Mutating a minibinder against sterol carrier protein 2

The target was sterol carrier protein 2 from the Culex pipiens complex.

Target sequence: MSLKSDEVFAKIAKRLENIDPANRQVQQVYKFRITKDGKVVKNWVMDLKAVKLTESDGDAEATLIMDDEIMFAIGTGAMPAKEAMAQDKMEVEGQVELIFLLEPFIASLK

Starting binder: SEEAAREFRRILMDAIRDFVPELKGLRGKHEAYIEAAVREWAEAHRGEGVSEADLHRERQRLRNRILARLFDEFEEMPARVLRDFLRAQ

Co-folded model of the target and the binder:
Amino acid sequence: MSLKSDEVFAKIAKRLENIDPANRQVQQVYKFRITKDGKVVKNWVMDLKAVKLTESDGDAEATLIMDDEIMFAIGTGAMPAKEAMAQDKMEVEGQVELIFLLEPFIASLK
Amino acid sequence: SEEAAREFRRILMDAIRDFVPELKGLRGKHEAYIEAAVREWAEAHRGEGVSEADLHRERQRLRNRILARLFDEFEEMPARVLRDFLRAQ
Repeated sequence: MSLKSDEVFAKIAKRLENIDPANRQVQQVYKFRITKDGKVVKNWVMDLKAVKLTESDGDAEATLIMDDEIMFAIGTGAMPAKEAMAQDKMEVEGQVELIFLLEPFIASLK
Repeated sequence: SEEAAREFRRILMDAIRDFVPELKGLRGKHEAYIEAAVREWAEAHRGEGVSEADLHRERQRLRNRILARLFDEFEEMPARVLRDFLRAQ
């Protein structure tokens, strides 16, 4: 299935190819569950310990759940993550505090 | 100066890294608050037929409010660190 958020995850994958593993600042495992019409249509695991992005419903320390268009808006800078949370457009599960380590990384995707 | 800018960025990154462990220490309190509030909410709505989906939505709503307030604090951090750094110069 082709999703708007696929463009964002392609940028993430490209960014991860350029990270020097010896100089990693964030070493956490995040999962993104992308929904459409309330149903999960795709899962991504961003493993910053292995510096790898995979399309899978694997294990993660923190999971972010949001609609495809919300992920696209956040990833392109059109919507701040705080706004998505305030409007109940995003859910976070697990070690939720880890999202604050992720924020500078997501901001750098522009 | 170039050295001052590097020092500021280092101090800011340290502050961000300290913020996350502090929040990790509070996670249990936040989740305990959420569970207690959801239980109270469910009791108040007992006669209306509360589903598991309703409980999930209320749990996530409360978590989102906590996280939004933490984002406000996080967003103020660079300005606070900069002011302290400039004052120390």

All structures were computed, so every effect on binding is a prediction rather than a measurement.

The first candidate carried L70Q in the binder's second helix, where leucine lay against target F100. The mutation improved predicted binding, and this candidate became the template, the design on which further mutations were made. Glutamine still touched F100, so the contacts did not explain the gain; a long polar side chain may have suited a partly exposed site.

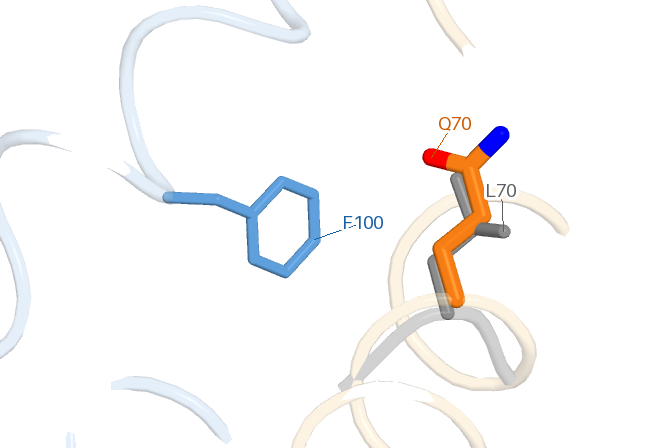
L70Q beside target F100, with the old side chain gray, the new one orange and the target blue. Only one of the repeated predictions is pictured each time, with dashes for its possible hydrogen bonds; the description keeps to bonds found in a majority of the models.

In E2P+K24A+F71Y, E2 had no stable target contact, K24 touched target E97, and F71 sat among target K82, M85, I99 and F100. Modelling suggested better binding, and all three mutations entered the template. A24 still touched E97, while Y71 kept the ring's contacts and hydrogen-bonded to target E103. Binder M13 also reached target P104. The new hydroxyl plausibly helped, though its effect was not isolated.

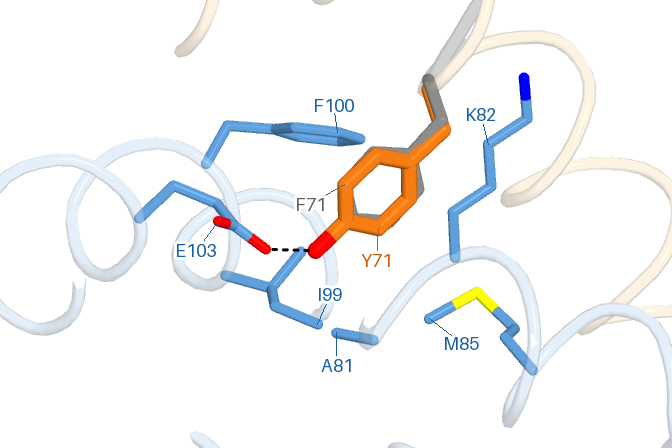
F71Y among target A81, K82, M85, I99, F100 and E103.

R10E reversed a first-helix charge that had no regular partner on the target. It left the predicted hold looser than the template's. The glutamate found no partner either, but binder F19 lost target F100, and V20 lost target E97 and L101. Those losses may have outweighed new packing by binder R17, R27 and L67.

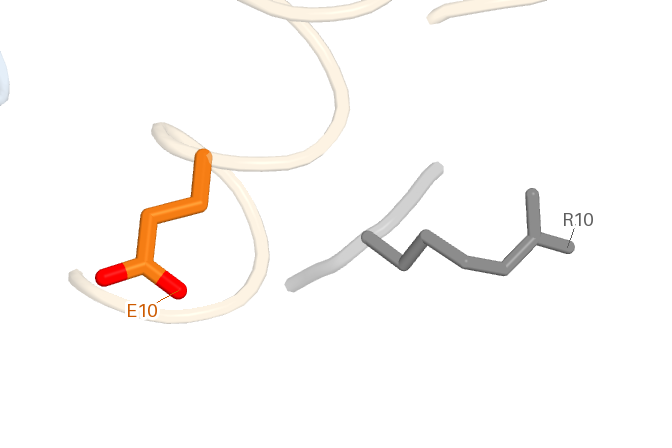
R10E, with the old binder laid onto the new pose and no target residue near enough to draw.

F19K+L23I+E75Q altered two first-helix residues resting on target F100, along with a glutamate paired with target K82. In the predictions, it was a step back. I23 preserved leucine's contacts, but K19 left F100 and Q75 only grazed K82. Losing aromatic packing and a salt bridge was the likely cost.

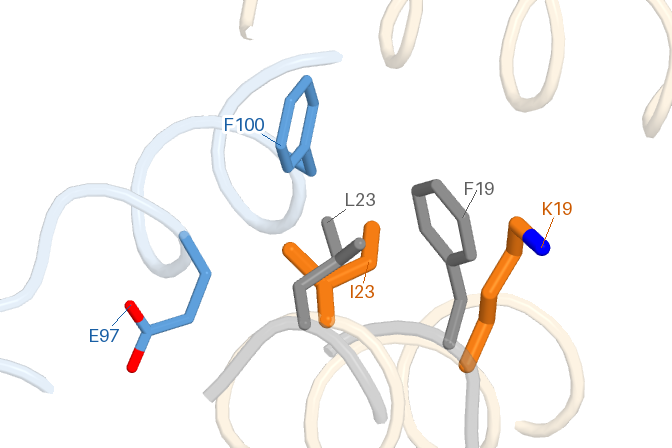
L23I and F19K with target E97 and F100.

R17N+R27S+Q60R replaced residues that respectively hydrogen-bonded to target Q25, formed a salt bridge with E97 and leaned on E91. The predicted effect on binding was negative. R60 still met E91, but N17 lost its bond and S27 no longer engaged the target, probably because both lacked arginine's reach.

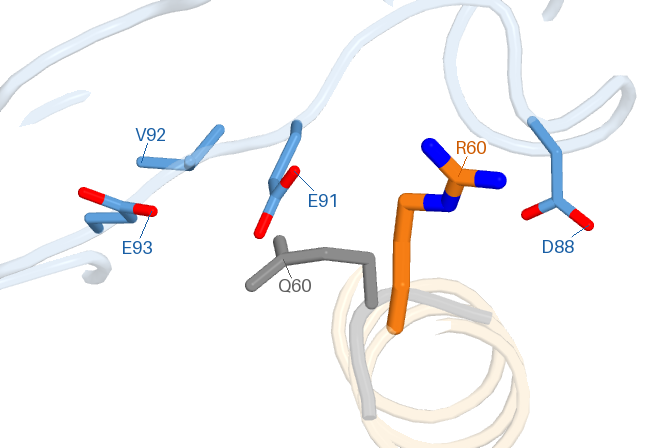
Q60R near target D88, E91, V92 and E93.

In R17K+Q60H+R65F+L67F, the partners of target Q25 and E91 changed again, as did the unengaged R65 and L67, which nestled against target M85, V92 and V96. The result was a large decline in predicted binding. No reliable pose emerged, so crowding by the larger F67 was only a possible explanation.

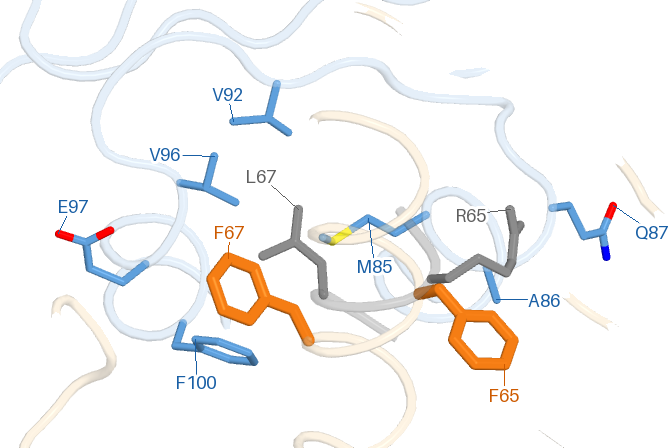
L67F and R65F with target M85, A86, Q87, V92, V96, E97 and F100.

R65Y+L67H+Y71F+D72N revisited R65 and L67 and changed the partners of target E103 and K82. Modelling suggested much poorer binding. H67 lost target V92, F71 could not hydrogen-bond to E103, and N72 held K82 by a hydrogen bond instead of a salt bridge. Placing polar histidine in a hydrophobic patch probably added to the cost.

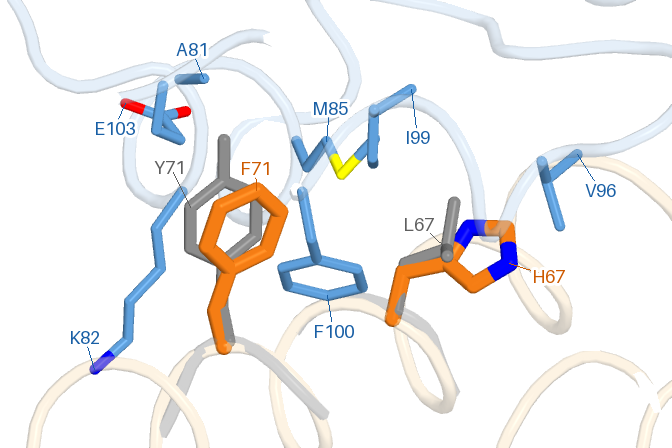
Y71F and L67H with target A81, K82, M85, V96, I99, F100 and E103.

In F19G+A68K+Y71D+D72S, the original F19 and Y71 both touched target F100, A68 skimmed target K82 and M85, and D72 paired with K82. The predicted hold became far looser. The binder could not be placed with confidence, plausibly because two rings and a salt bridge had gone at once.

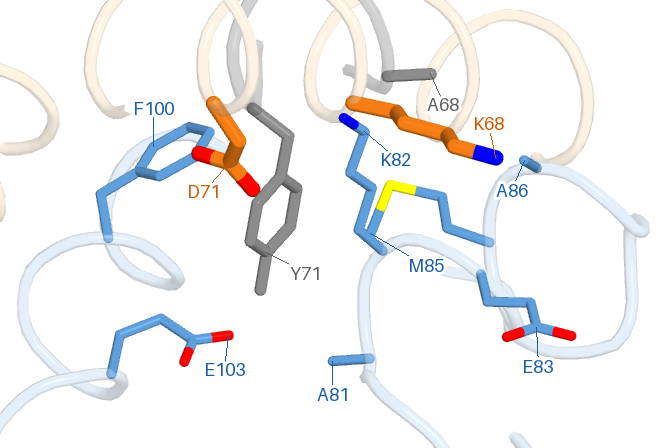
Y71D and A68K laid onto the earlier design's pose, with target A81, K82, E83, M85, A86, F100 and E103.

R17M+A24L+R27L+E75D changed the hydrogen-bond partner of target Q25, two neighbours of target E97 and a salt-bridge partner of target K82. It was a large predicted regression from the template. No dependable complex was obtained, although methionine and leucine could not have reproduced the arginines' polar bonds.

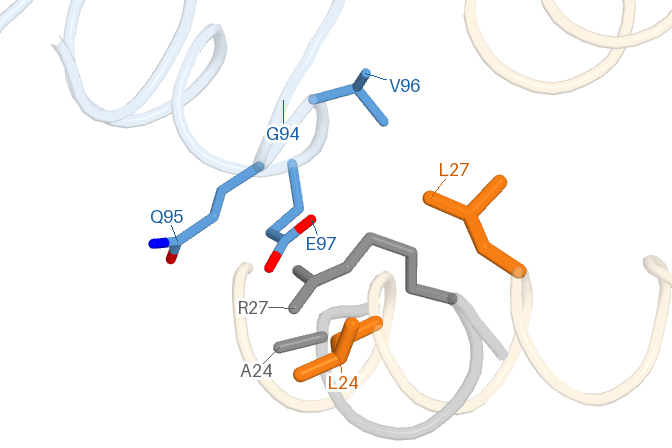
R27L and A24L with target G94, Q95, V96 and E97.

In R10E+D18R+Q60V+A68V, neither R10 nor D18 had a lasting target contact, Q60 lay on target strand residue E91, and A68 skimmed target K82 and M85. The predicted outlook was positive, and this candidate became the template. V60 kept E91, V68 settled against target M85 and A86, and binder R61 met target D88. E10 only brushed target Q25, and R18 stayed free. Because R10E alone had fared worse, the gain probably came from elsewhere, perhaps the fuller hydrophobic packing at 68.

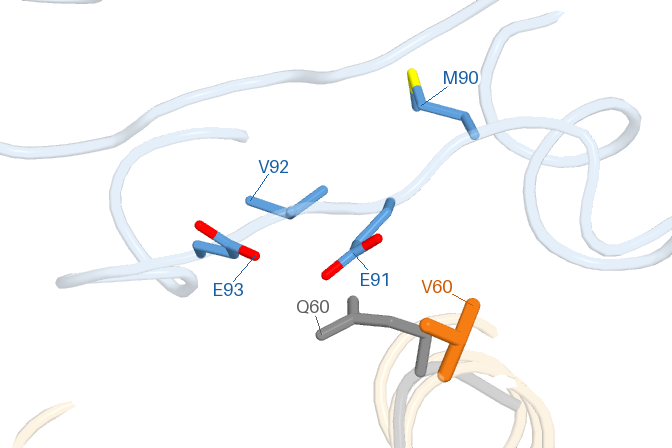
Q60V beside target M90, E91, V92 and E93.

E10D+V60G+N64Q+Q70A shortened residues near target Q25, E91 and F100 and lengthened N64, which hydrogen-bonded to target D88 and the backbone of M85 and M90. Predicted binding fell sharply. Q64 kept the backbone bonds but lost D88 and the packing on M85. G60 left E91, and binder R27, H56 and R61 also lost contacts. The longer amide may have fitted poorly, and glycine may have destabilized the helix.

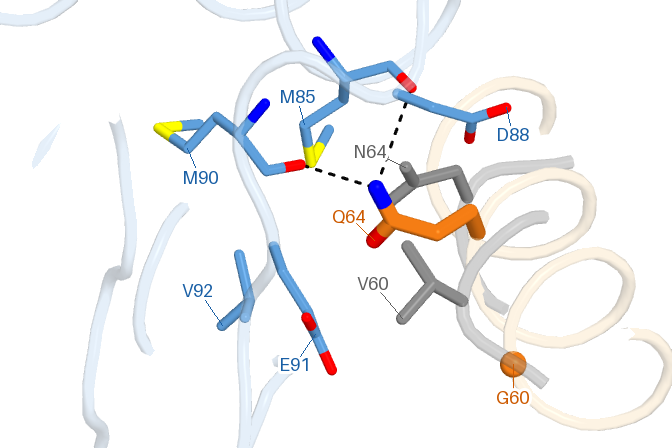
N64Q and V60G with target M85, D88, M90, E91 and V92.

A5E changed an alanine early in the first helix, outside the interface. Modelling suggested essentially unchanged binding, and the template kept A5. The glutamate also stayed clear of the target, presumably facing solvent.

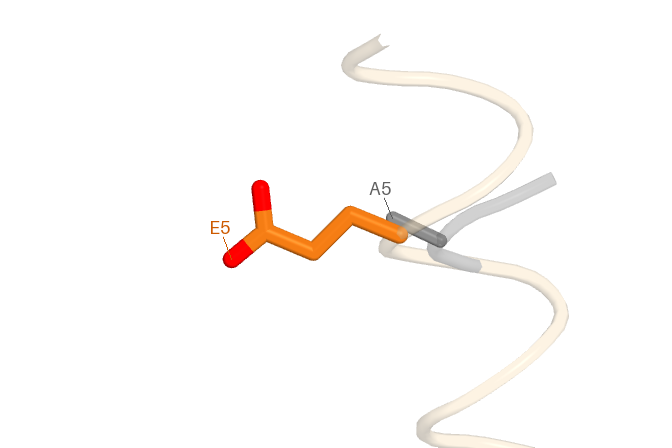
A5E, with no target residue near enough to draw.

H56Y+Y71Q+F74N+E75Q replaced a histidine bonded to target E91, two rings covering target F100 and E103, and a glutamate paired with target K82. It left the modelled hold much looser. Y56 added a hydrogen bond to target E93, but Q71 lost M85 and E103, N74 disengaged, and Q75 scarcely reached K82. Binder F19 also left F100. The extra bond apparently could not repay the lost packing and charge pairing.

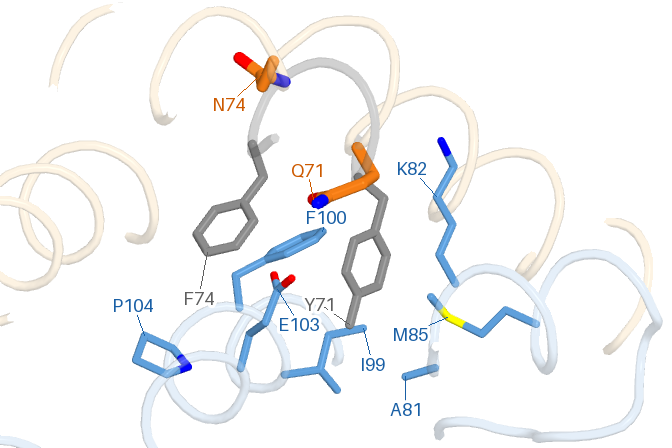
Y71Q and F74N with target A81, K82, M85, I99, F100, E103 and P104.

L26E+Q70L+Y71F changed the unengaged L26 and restored the starting residues at Q70, beside target F100, and Y71, bonded to target E103. The candidate was predicted to fall behind the template. E26 made no stable contact, L70 touched F100, and F71 packed without the hydrogen bond. This agreed with the earlier preference for glutamine and tyrosine, without separating their effects.

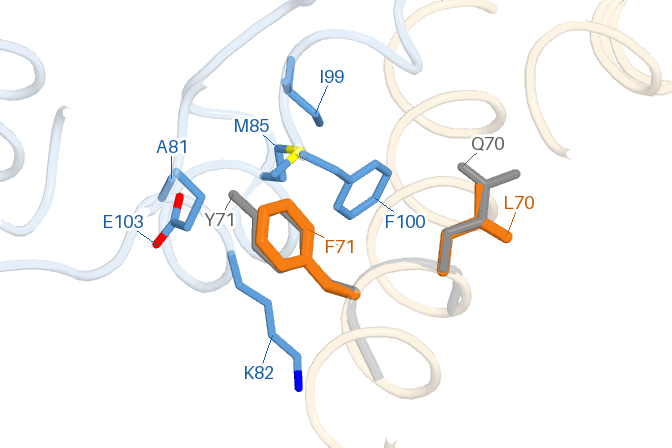
Y71F and Q70L with target A81, K82, M85, I99, F100 and E103.

In V20K+V60Y+Q70S+D72E, V20 had rested against target E97 and L101, while the others met target E91, F100 and K82, respectively. The computed outlook was strongly negative. Without a trustworthy pose the cause remained uncertain, though a long, charged lysine may have been ill suited to V20's place against L101.

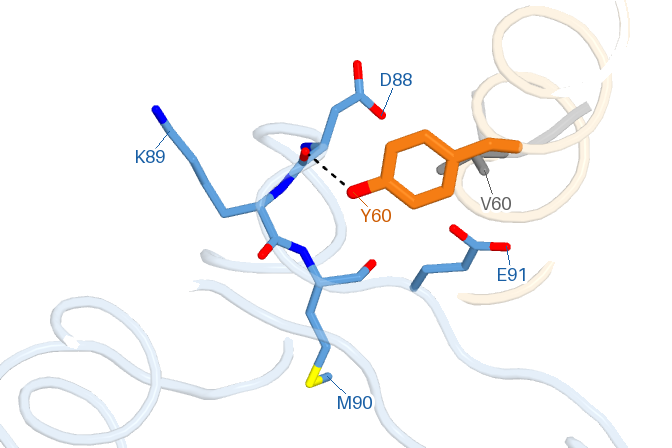
V60Y with target D88, K89, M90 and E91.

A24S+R63I+V68W changed an alanine on target E97, an arginine grazing target V92 and V96, and the valine on target M85 and A86. These mutations brought a steep decline in predicted binding. S24 gained a hydrogen bond to E97 and I63 remained marginal, while W68 traded M85 for K82 and binder R61 lost target D88. Tryptophan was perhaps too bulky for the space valine had filled.

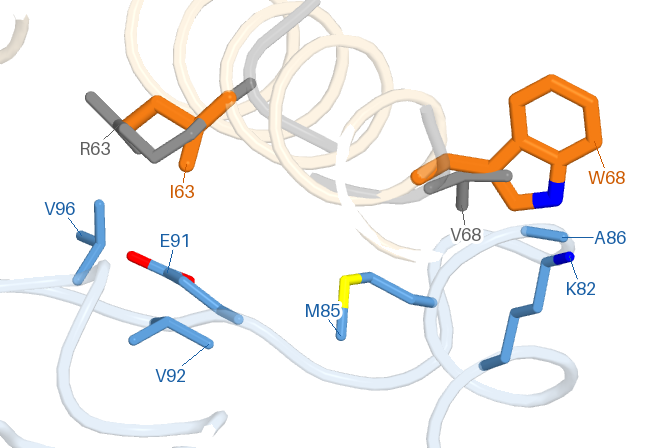
V68W and R63I with target K82, M85, A86, E91, V92 and V96.

R17H replaced the arginine hydrogen-bonded to target loop residue Q25. Modelling suggested about the same binding, and the template retained arginine. Histidine bonded to the Q25 backbone and touched target L101, apparently an even exchange.

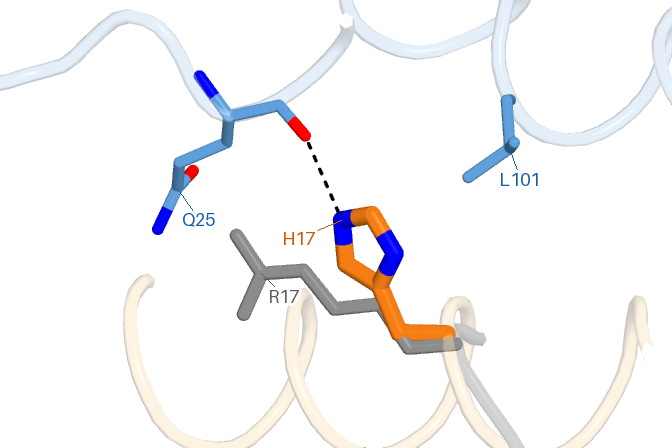
R17H with target Q25 and L101.

R69H changed a second-helix residue with no persistent target contact. It left the predicted hold much as it was and was not carried forward. Histidine likewise found no partner, which probably explained the indifference.

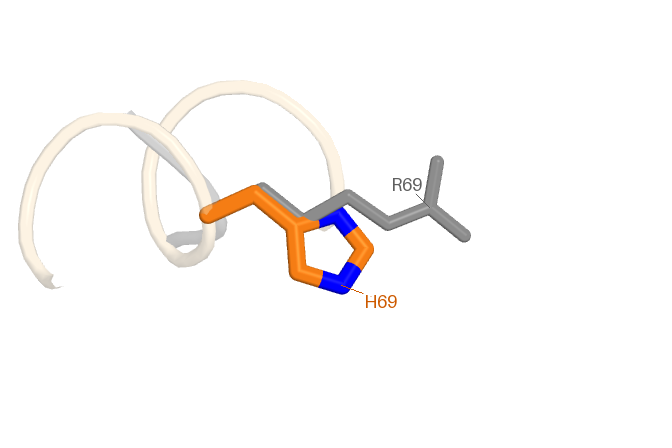
R69H, with no target residue close enough to show.

The best design overall was E2P+R10E+D18R+K24A+Q60V+A68V+L70Q+F71Y. It had a confidently modelled interface and was predicted to bind far better than the start.

Final binder: SPEAAREFREILMDAIRRFVPELAGLRGKHEAYIEAAVREWAEAHRGEGVSEADLHRERVRLRNRILVRQYDEFEEMPARVLRDFLRAQ

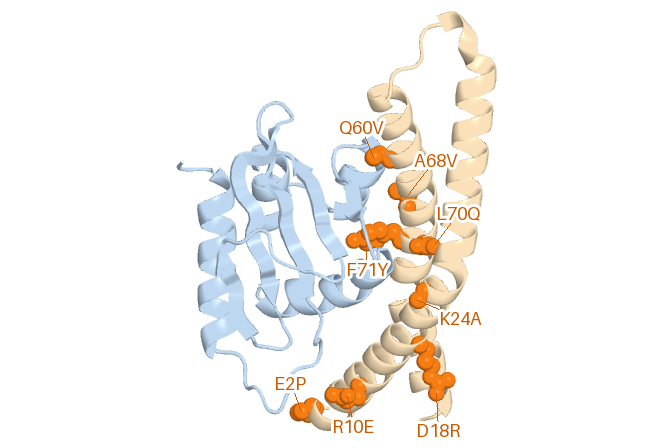
The final complex, with the target pale blue, the binder pale orange and side chains that differ from the start as orange spheres.

The predictions favored a hydrophobic centre covering two target helices. Binder F19, L23, Y71 and F74 surrounded target F100, V20 met L101, and L67 and V68 lay against M85. Glutamine was preferred to leucine at 70, the only gain traced to a single mutation. Tyrosine at 71, able both to pack and to bond to target E103, and valines at 60 and 68 were supported only in combinations.

Around that centre, the favored designs matched the target's charges and polar groups: binder R27 with E97, D72 and E75 with K82, H56 with E91, and N64 with D88 and the nearby backbone. Either arginine or histidine at 17 served target Q25, while the mutations at 5 and 69 made little difference. The predictions disfavored combinations that stripped away aromatic rings, broke salt bridges, put polar groups at 19, 20 or 67, or introduced bulky rings at 67 or 68. They also disfavored R10E alone, a warning that a position without a target contact could still matter.